Scientist: The target is a pesticin C-terminal domain-containing protein from Serratia, possibly just one domain of it: MSEPTVERGKFTYDSEGNDSGKWNSRYLHWPEKHSGVTIGRGYDLKHRQREQVIRDLTGAGISQEKSELIAGGAKLTRDAARDFVRTHRGRVGEITIGQQILLFNRVYAEYERVAKRVYQRHAASESGYIPWDKLSSATREIITDMVYHGAAYIETYKSAARDNKEELINHIKENPRGDQKRRHDRINYLRNGK

The starting binder is a nanobody: EVQLVESGGGLVQPGGSLRLSCAASGFDLELYALSWVRQAPGKGLEWVATIVFMFNSTDYVDSVQGRFTISRDNAKKSLYLQMNSLRAEDTAVYYCARSSWKYYDDVRAIDKRGQGTLVTVSS

Here is the predicted structure of the unmutated complex.
Amino acid sequence: MSEPTVERGKFTYDSEGNDSGKWNSRYLHWPEKHSGVTIGRGYDLKHRQREQVIRDLTGAGISQEKSELIAGGAKLTRDAARDFVRTHRGRVGEITIGQQILLFNRVYAEYERVAKRVYQRHAASESGYIPWDKLSSATREIITDMVYHGAAYIETYKSAARDNKEELINHIKENPRGDQKRRHDRINYLRNGK
Amino acid sequence: EVQLVESGGGLVQPGGSLRLSCAASGFDLELYALSWVRQAPGKGLEWVATIVFMFNSTDYVDSVQGRFTISRDNAKKSLYLQMNSLRAEDTAVYYCARSSWKYYDDVRAIDKRGQGTLVTVSS
């Protein structure tokens, strides 16, 4: 049998959690006040129906019982999400590294499709436009990360249109949304990535 | 061109009801959150309610939970806010606003809003 691997979006995977210590994303967590109940690498239950959560989690190899227990957090926000995590973290326990990866690959693919569509809609009118499939992988990955994190602006897609890394970097610097560490990490990734 | 056009504001007595509408055009609704935000006299913007189109999910500030209902009409590309059991503190200019799907309850995340519609709740 082969172990699951992160197929695409390693930057996002690494940015959305940790595998060790008290910040281990394989347990239920509540990352910040804008989040719902979260497990894995950014799998946020706030916007998902209970039935969808169960399908996604069982699709990642999580048992039906554990998936149903986690799915009790579907649609919870703010204090209710925090309280659910506090009362259920111990009972749910952790998902495996392989389950976390399978769940991430499933979800990332959805956001990648969204990122491609919204890039095409907003960037196609730009002089020097480069189609999504011809963009550098670093640019595609950072656009997708910004969509995944909810940090993208319409100008994000326009700034990426020519695959000129400095244009996208300048946009990120001028338009702070989300946390400062992740913004710095995006800039470094664009400068050093292929 | 992106446009958000609000309507339906007016004068209403405490305990009354009002329905606001927002016509949204020029963008792909699926990719965004649409929200109602409001500005009471002499105050800053306050987030009120949101629908995230991609997930068909809704959220409300605590002070309006159970009294206000946000909804959409997919065919008309319209957003509605049904406001029941209105109180004097609900008096404000109400704006329809577009934002990212995650940070919708932070008014700094708004990237487009309409001109607003005035709701006055008074005896």
């Amino acid at each position: 049998m082969s172990e699951p691997t992160v197929e695409r979006g390693k930057f996002t995977y690494d940015s959305e959690g940790n595998d060790s210590g008290k910040w281990n994303s394989r347990y239920l967590h509540w990352p910040e006040k804008h989040s719902g109940v979260t497990i894995g690498r950014g799998y946020d239950l706030k916007h998902r129906q209970r039935e969808q959560v169960i399908r996604d989690l069982t699709g990642a190899g999580i048992s039906q019982e554990k998936s149903e227990l986690i799915a009790g957090g579907a649609k919870l926000t703010r204090d209710a999400a925090r309280d659910f995590v506090r009362t259920h973290r111990g009972r749910v326990g952790e998902i495996t590294i392989g389950q976390q990866i399978l769940l991430f690959n499933r979800v990332y693919a959805e956001y990648e499709r969204v990122a491609k569509r919204v890039y095409q809609r907003h960037a196609a009118s730009e002089s020097g436009y480069i189609p999504w499939d011809k963009l550098s992988s670093a640019t595609r990955e950072i656009i997708t990360d910004m969509v995944y994190h909810g940090a993208a602006y319409i100008e994000t897609y326009k700034s990426a249109a020519r695959d000129n890394k400095e244009e996208l970097i300048n946009h990120i610097k001028e338009n702070p949304r989300g946390d400062q560490k992740r913004r710095h990490d995006r800039i470094n990734y664009l400068r050093n990535g292929k | 061109e992106v446009q958000l056009v609000e309507s339906g504001g007016g004068l209403v007595q405490p305990g009354g009801s009002l329905r606001l509408s927002c016509a949204a055009s020029g963008f792909d609704l699926e990719l965004y959150a649409l929200s109602w935000v409001r500005q009471a006299p002499g105050k800053g913007l306050e987030w009120v309610a949101t629908i995230v189109f991609m997930f068909n999910s809704t959220d409300y500030v605590d002070s309006v939970q159970g009294r206000f209902t946000i909804s959409r009409d997919n065919a008309k590309k319209s957003l509605y806010l049904q406001m029941n059991s209105l109180r004097a503190e609900d008096t404000a200019v109400y704006y329809c606003a577009r934002s990212s799907w995650k940070y919708y309850d932070d008014v700094r995340a708004i990237d487009k809003r309409g001109q607003g519609t005035l709701v006055t709740v008074s005896s």

Numbering is sequential along each chain, with no antibody scheme. What does the site look like?

Colleague: The structures and outcomes here are all computed predictions, untested by experiment. The binder's CDR1 loop lies against a target helix bearing Arg117, Val118 and Arg121. CDR2 meets the target's loop residues His47 and Arg78, while CDR3 spreads across its Glu32, His34, Lys46, His47, Gly150 and Arg177.

Scientist: With that nanobody as the working design, what does D28Y/Y103Q do?

Colleague: The mutant scores about level with it, so neither mutation is kept. In CDR1, Tyr28 touches the target's Arg121, as aspartate does, and adds His122. In CDR3, glutamine retains Tyr103's contact with target His34 but gives up His149, Gly150, Arg177 and Gly178. Gains may offset losses, or both changes may matter little.

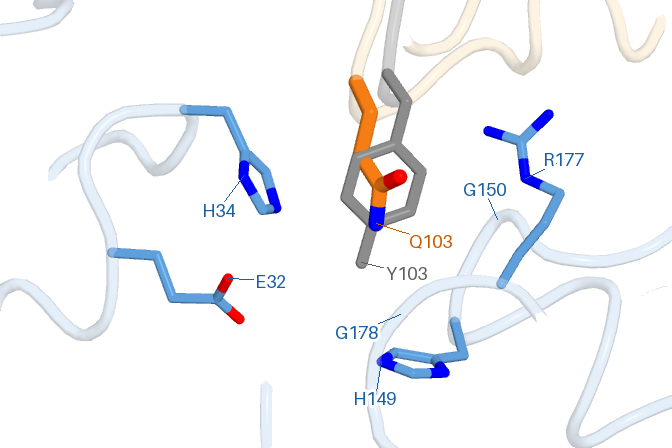
Y103Q, with the old side chain gray, the new one orange, and target residues including His34, His149 and Arg177 blue. Here and below, any dashes link polar atoms that lie close in one sampled model; the discussion ignores those that don't recur across predictions.

Scientist: What about D105G, in CDR3?

Colleague: Predicted affinity is essentially unchanged, and Asp105 stays. The aspartate makes a hydrogen bond to target His34 and a salt bridge with target Arg78, whereas glycine has no lasting contact. These bonds seem dispensable, perhaps because polar groups must give up favorable interactions with water to form them.

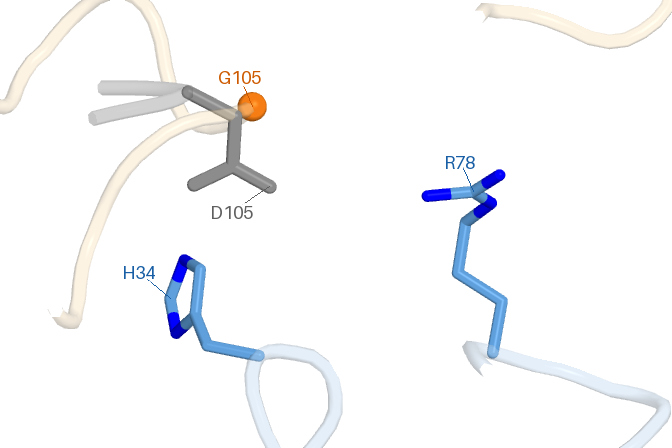
D105G beside the target's His34 and Arg78.

Scientist: And K102L, in the same loop?

Colleague: By the model, it is about as likely to bind, so Lys102 remains. The salt bridge to target Glu32 gives way to a hydrogen bond from the leucine's backbone to target Lys46. The binder's Trp101 and Tyr104 also lose hydrogen bonds, suggesting that this loop tolerates some polar rearrangement.

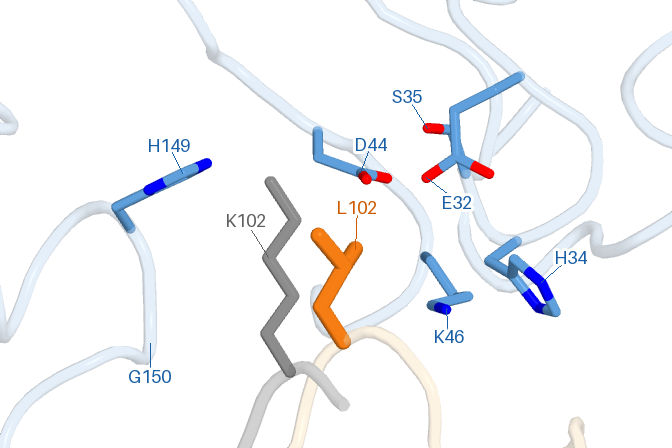
K102L among target residues including Glu32, His34 and Lys46.

Scientist: How does the CDR3 pair W101F/Y104L fare?

Colleague: It scores far below the working design and is dropped. Originally, Trp101 rests against the target's His47, Tyr111 and Gly150 and hydrogen-bonds to its Val147 backbone, while Tyr104 lies along target Lys46 and His47 and hydrogen-bonds to the lysine. Neither replacement side chain can form such bonds. However, the mutant cannot be placed reliably on the target, and either mutation could be responsible.

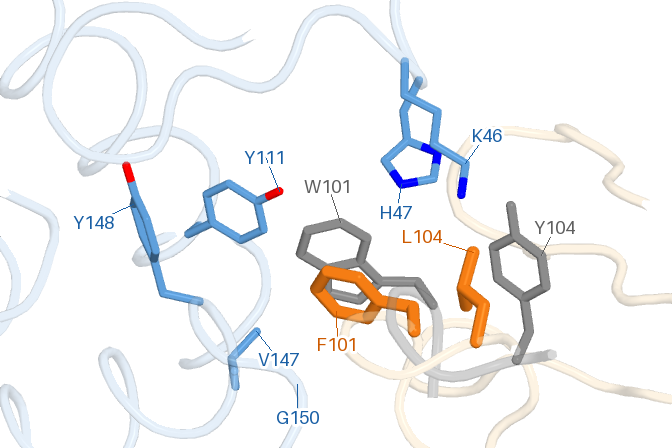
W101F/Y104L with the target's Lys46, His47, Tyr111, Val147 and Gly150.

Scientist: What happens with L31V, in CDR1?

Colleague: Predicted affinity increases, making this the working design. Valine touches target Val118 just as leucine does. Next door, the binder's Tyr32 gains a hydrogen bond to the backbone of target Ile154, while its Tyr103 loses target Arg177. The shorter side chain may let CDR1 settle differently, but the contacts offer no clear explanation.

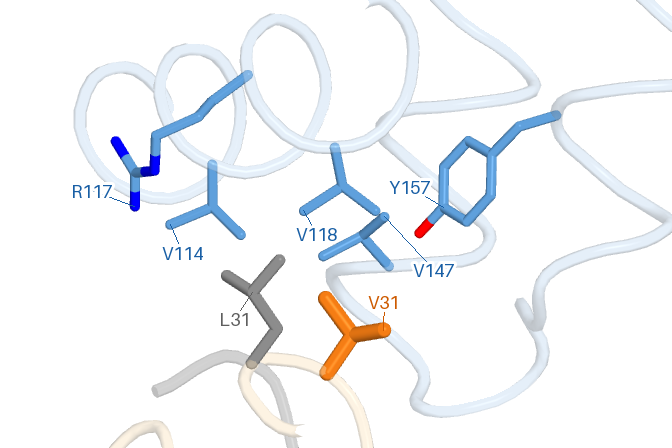
L31V near target residues including Val114, Val118 and Val147.

Scientist: What does D59W do in CDR2?

Colleague: The model makes this mutant far less likely to bind, so Asp59 stays. Aspartate forms a salt bridge with target Arg78; with tryptophan, no trustworthy arrangement of the complex emerges. Losing the charge, adding a bulky ring, or both could be the cause.

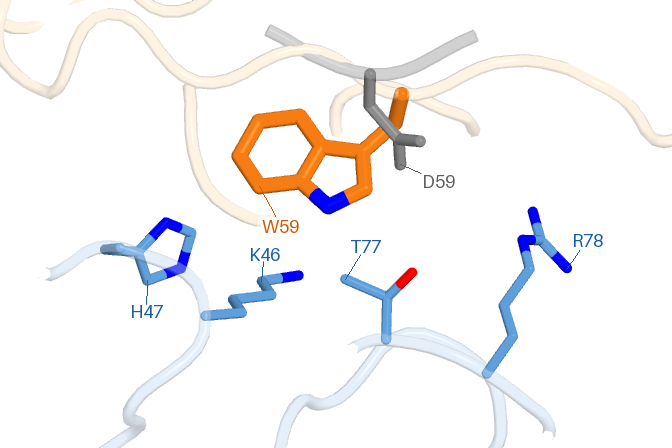
D59W with the target's Lys46, His47, Thr77 and Arg78.

Scientist: Back in CDR3, what about W101I?

Colleague: It scores about the same, and Trp101 is retained. Isoleucine gives up the target's His47, Tyr111 and Val147 but still lies against Gly150, and the binder's backbone at 101 and 102 now hydrogen-bonds to that glycine's backbone. Tryptophan therefore looks replaceable. That casts suspicion on Y104L in the earlier pair, although phenylalanine at 101 need not behave like isoleucine.

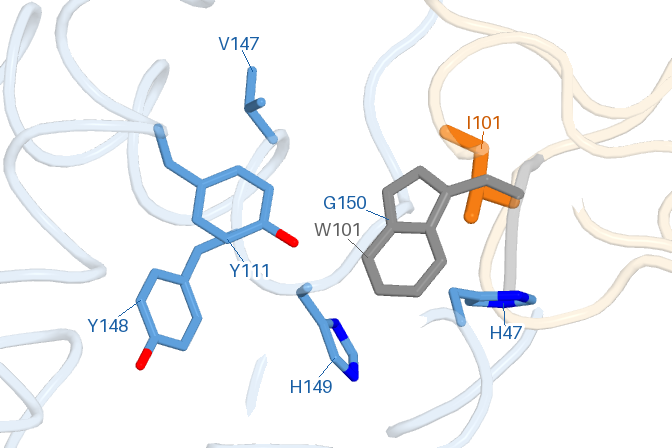
W101I amid target residues including His47, Tyr111, Val147 and Gly150.

Scientist: And V31I/F53W, spanning CDR1 and CDR2?

Colleague: Predicted affinity holds steady, so neither is adopted. Ile31 keeps valine's contact with target Val118 and extends to Tyr153, Ile154 and Tyr157. Binder position 53 has no persistent contact with either ring, and Tyr104 loses target His47. Touching more residues does not automatically improve a design.

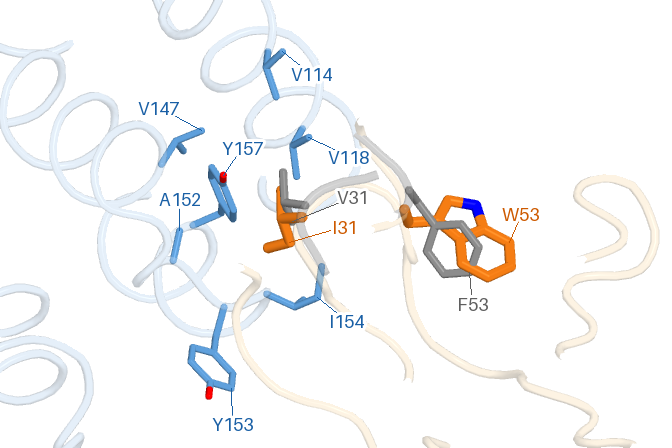
V31I/F53W with target residues including Val118, Tyr153, Ile154 and Tyr157.

Scientist: How about V52W, in CDR2?

Colleague: Predicted affinity decreases sharply, and Val52 stays. Valine touches target His47, and tryptophan reaches Lys46 as well. But the binder's Trp101 loses His47, and its Ser100 loses a hydrogen bond to the backbone of target Gly150. The large ring plausibly crowds CDR3 out of position.

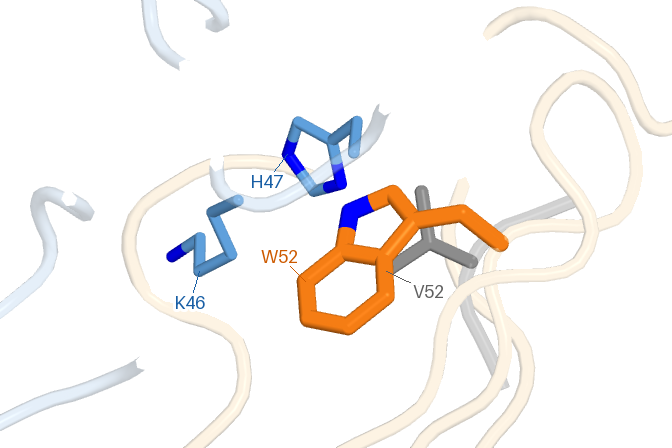
V52W beside the target's Lys46 and His47.

Scientist: What comes of Y32A, in CDR1?

Colleague: It scores above the working design and takes its place. Tyrosine's hydrogen bond to the backbone of target Ile154 disappears, and alanine makes no stable contact. Yet the binder's Val31 now reaches target Val114 and Val147, and its Phe55 reaches target Arg48. Removing the ring probably lets neighboring residues sit more snugly on the hydrophobic surface.

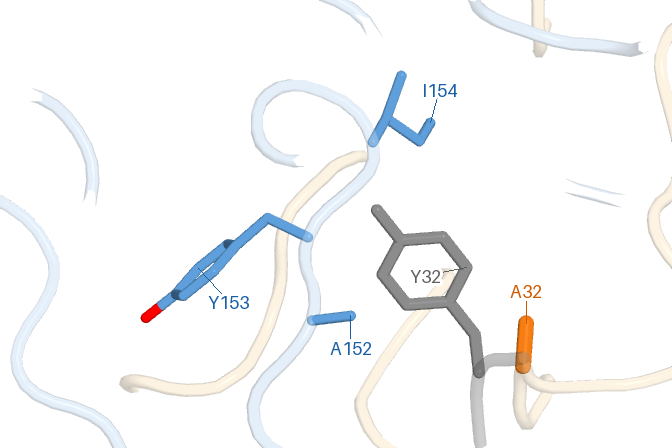
Y32A near the target's Ala152, Tyr153 and Ile154.

Scientist: And F55L, in CDR2?

Colleague: That mutant is less likely to bind, by the model, so Phe55 remains. Phenylalanine spans the target's His47 and Arg48, while leucine reaches only His47. A flat aromatic face may suit those planar side chains better than a branched aliphatic one. The binder's Val31 also slips off target Val147.

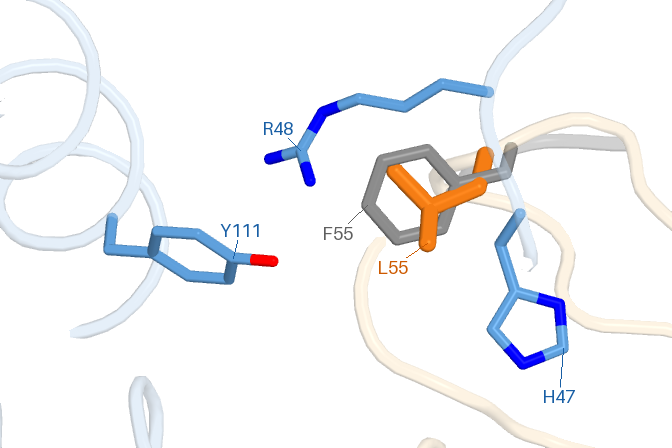
F55L with the target's His47, Arg48 and Tyr111.

Scientist: What about S57R/R98Q, in CDR2 and CDR3?

Colleague: It scores below the working design and is set aside. Ser57 hydrogen-bonds to the target's His47 and Lys75; arginine still touches His47 and bonds to the Lys75 backbone, but loses the histidine hydrogen bond. Gln98 only grazes target Ile154, which Arg98 lies against. The binder's Val31 also loses target Val114 and Val147. The cost cannot be assigned to either mutation alone.

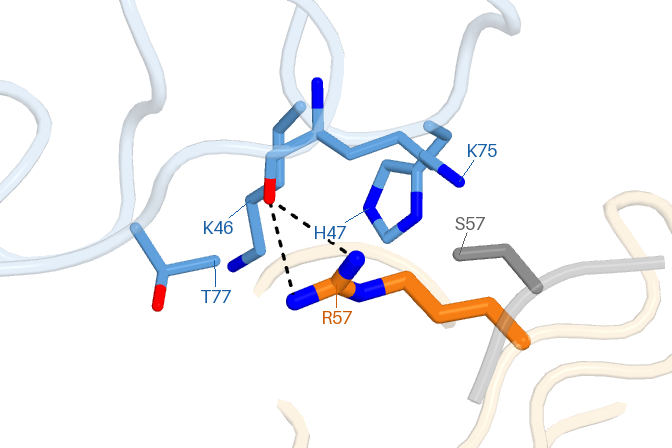
S57R beside the target's Lys46, His47, Lys75 and Thr77.

Scientist: What does L29D/V31L do in CDR1?

Colleague: Predicted affinity increases, and both mutations enter the working design. Leu29 has no regular partner on the target, whereas Asp29 touches its Val118 and hydrogen-bonds to His122. Leu31 covers the same target residues as valine: Val114, Val118 and Val147. The aspartate's contacts are a tempting explanation, but leucine might also fit better now that binder position 32 is small.

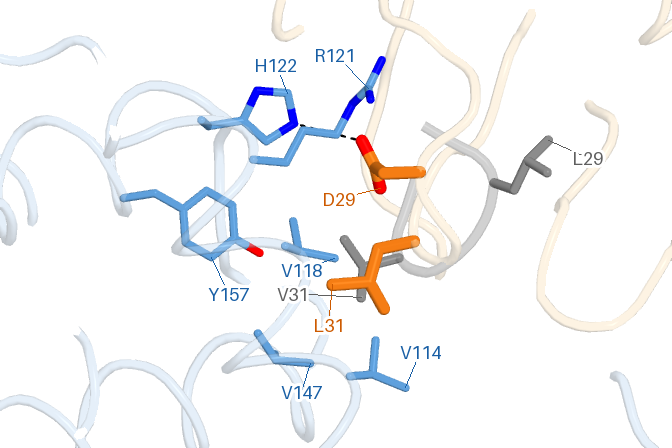
L29D/V31L with target residues including Val114, Val118, His122 and Val147.

Scientist: How does V52N fare in CDR2?

Colleague: It scores below the working design, which keeps Val52. Valine only brushes target His47 at this stage, and asparagine has no consistent contact. Still, the binder's Ser57 loses its hold on His47, and Asp29 its bond to target His122. Together with the tryptophan result, this suggests that a compact nonpolar residue here helps position its neighbors.

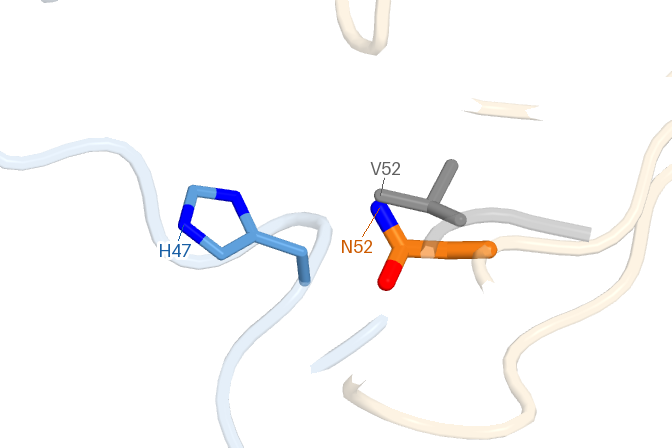
V52N near the target's His47.

Scientist: And D29F, in CDR1?

Colleague: Binding becomes less likely, by the model, so Asp29 stays. Phenylalanine keeps neither the contact with target Val118 nor the hydrogen bond to His122, although the binder's Asp28 picks up Val118. Since leucine also fails to engage from here, the position seems to prefer a small hydrogen-bond acceptor to hydrophobic bulk.

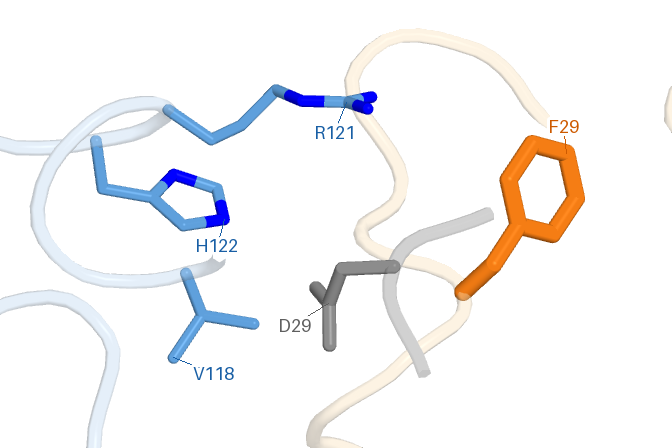
D29F with the target's Val118, Arg121 and His122.

Scientist: What happens with M54I/Y104F, in CDR2 and CDR3?

Colleague: There is a large decrease in predicted affinity, and neither is kept. Flexible Met54 reaches the target's Glu110, Tyr111 and Val114, while isoleucine touches only Val114. Phe104 still lies against target Lys46 and His47 but lacks the hydroxyl that bonds to the lysine. Both mutants that replace Tyr104 fare very poorly, though each carries another mutation that could be responsible.

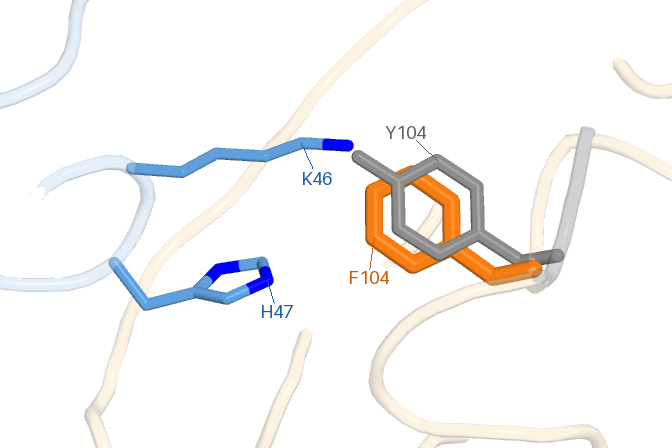
Y104F beside the target's Lys46 and His47.

Scientist: What about S100Y, in CDR3?

Colleague: It scores far below the working design, so Ser100 remains. Serine hydrogen-bonds to the backbone of target Gly150 and touches Arg177. Tyrosine spreads over the target's Gly150, Ala151, Tyr153 and Arg177, and its backbone bonds to Tyr153, but the Gly150 bond is gone. Farther away, the binder's Asp29 yields target Val118 and His122 to Asp28, and its Val2 leaves target Ile154. The extra bulk may shift the whole binder.

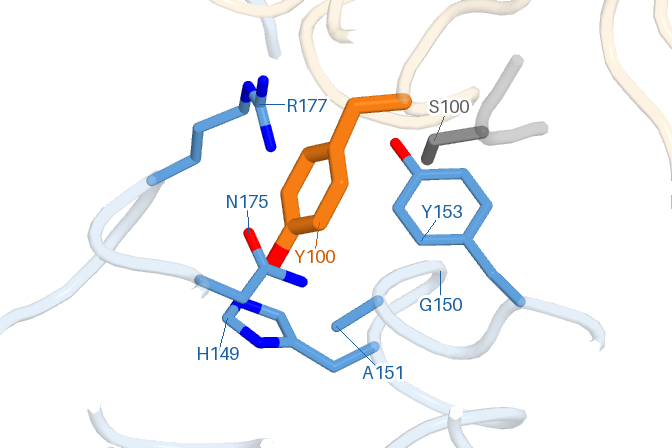
S100Y among target residues including Gly150, Ala151, Tyr153 and Arg177.

Scientist: And A32Y, in CDR1?

Colleague: Predicted affinity decreases, and Ala32 stays. Neither residue holds a lasting target contact in this setting. With tyrosine, the binder's Glu30 gains a salt bridge to target Arg121, but its Asp29 loses target Val118 and His122, and its Val2 loses target Ile154. Again, the ring appears to hinder contacts made by other residues.

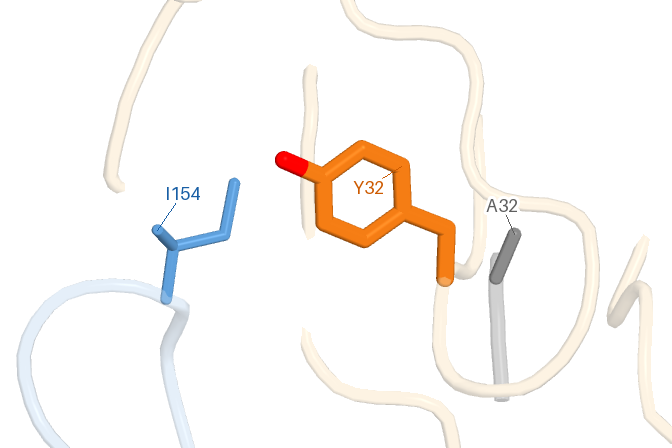
A32Y near the target's Ile154.

Scientist: Which design comes out best overall?

Colleague: The one carrying L29D/Y32A, with position 31 back at its original leucine. It scores far above the starting nanobody, and its interface is predicted with confidence: EVQLVESGGGLVQPGGSLRLSCAASGFDDELAALSWVRQAPGKGLEWVATIVFMFNSTDYVDSVQGRFTISRDNAKKSLYLQMNSLRAEDTAVYYCARSSWKYYDDVRAIDKRGQGTLVTVSS

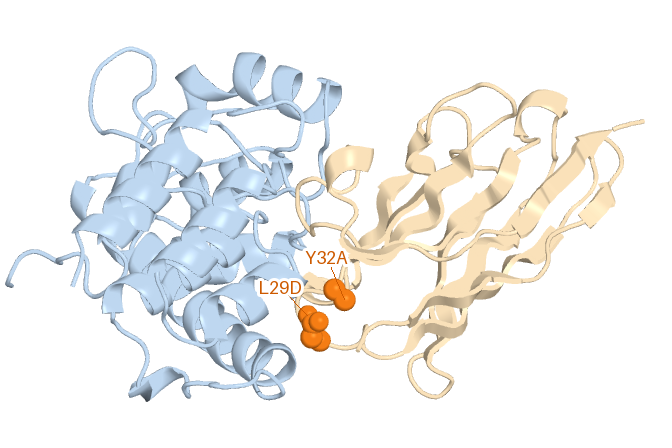
The final complex, with the target pale blue, the binder pale orange and the L29D/Y32A side chains as orange spheres.

Scientist: So what does this target want from a binder?

Colleague: In CDR1, the predictions favor an aliphatic residue at 31 on the target's Val114, Val118 and Val147, with a small neighbor at 32. Acidic residues border that patch: the binder's Asp28, Asp29 and Glu30 meet target Arg121, His122 and Arg117, respectively.

In CDR2, they favor compact, nonpolar Val52, aromatic Phe55 against target His47 and Arg48, and acidic Asp59 opposite target Arg78. In CDR3, they favor small, polar Ser100 bonding to the target's Gly150 backbone. The binder's flexible Met54, hydroxyl-bearing Ser57 and Tyr104, and long Arg98 also look worth keeping, though that evidence comes only from paired mutations. Its positions 101, 102, 103 and 105 each tolerate a replacement without clear gain.

Above all, the predictions argue against large rings at binder positions 29, 32, 52, 59 and 100. Even where such a ring adds contacts of its own, it tends to cost contacts elsewhere in the interface.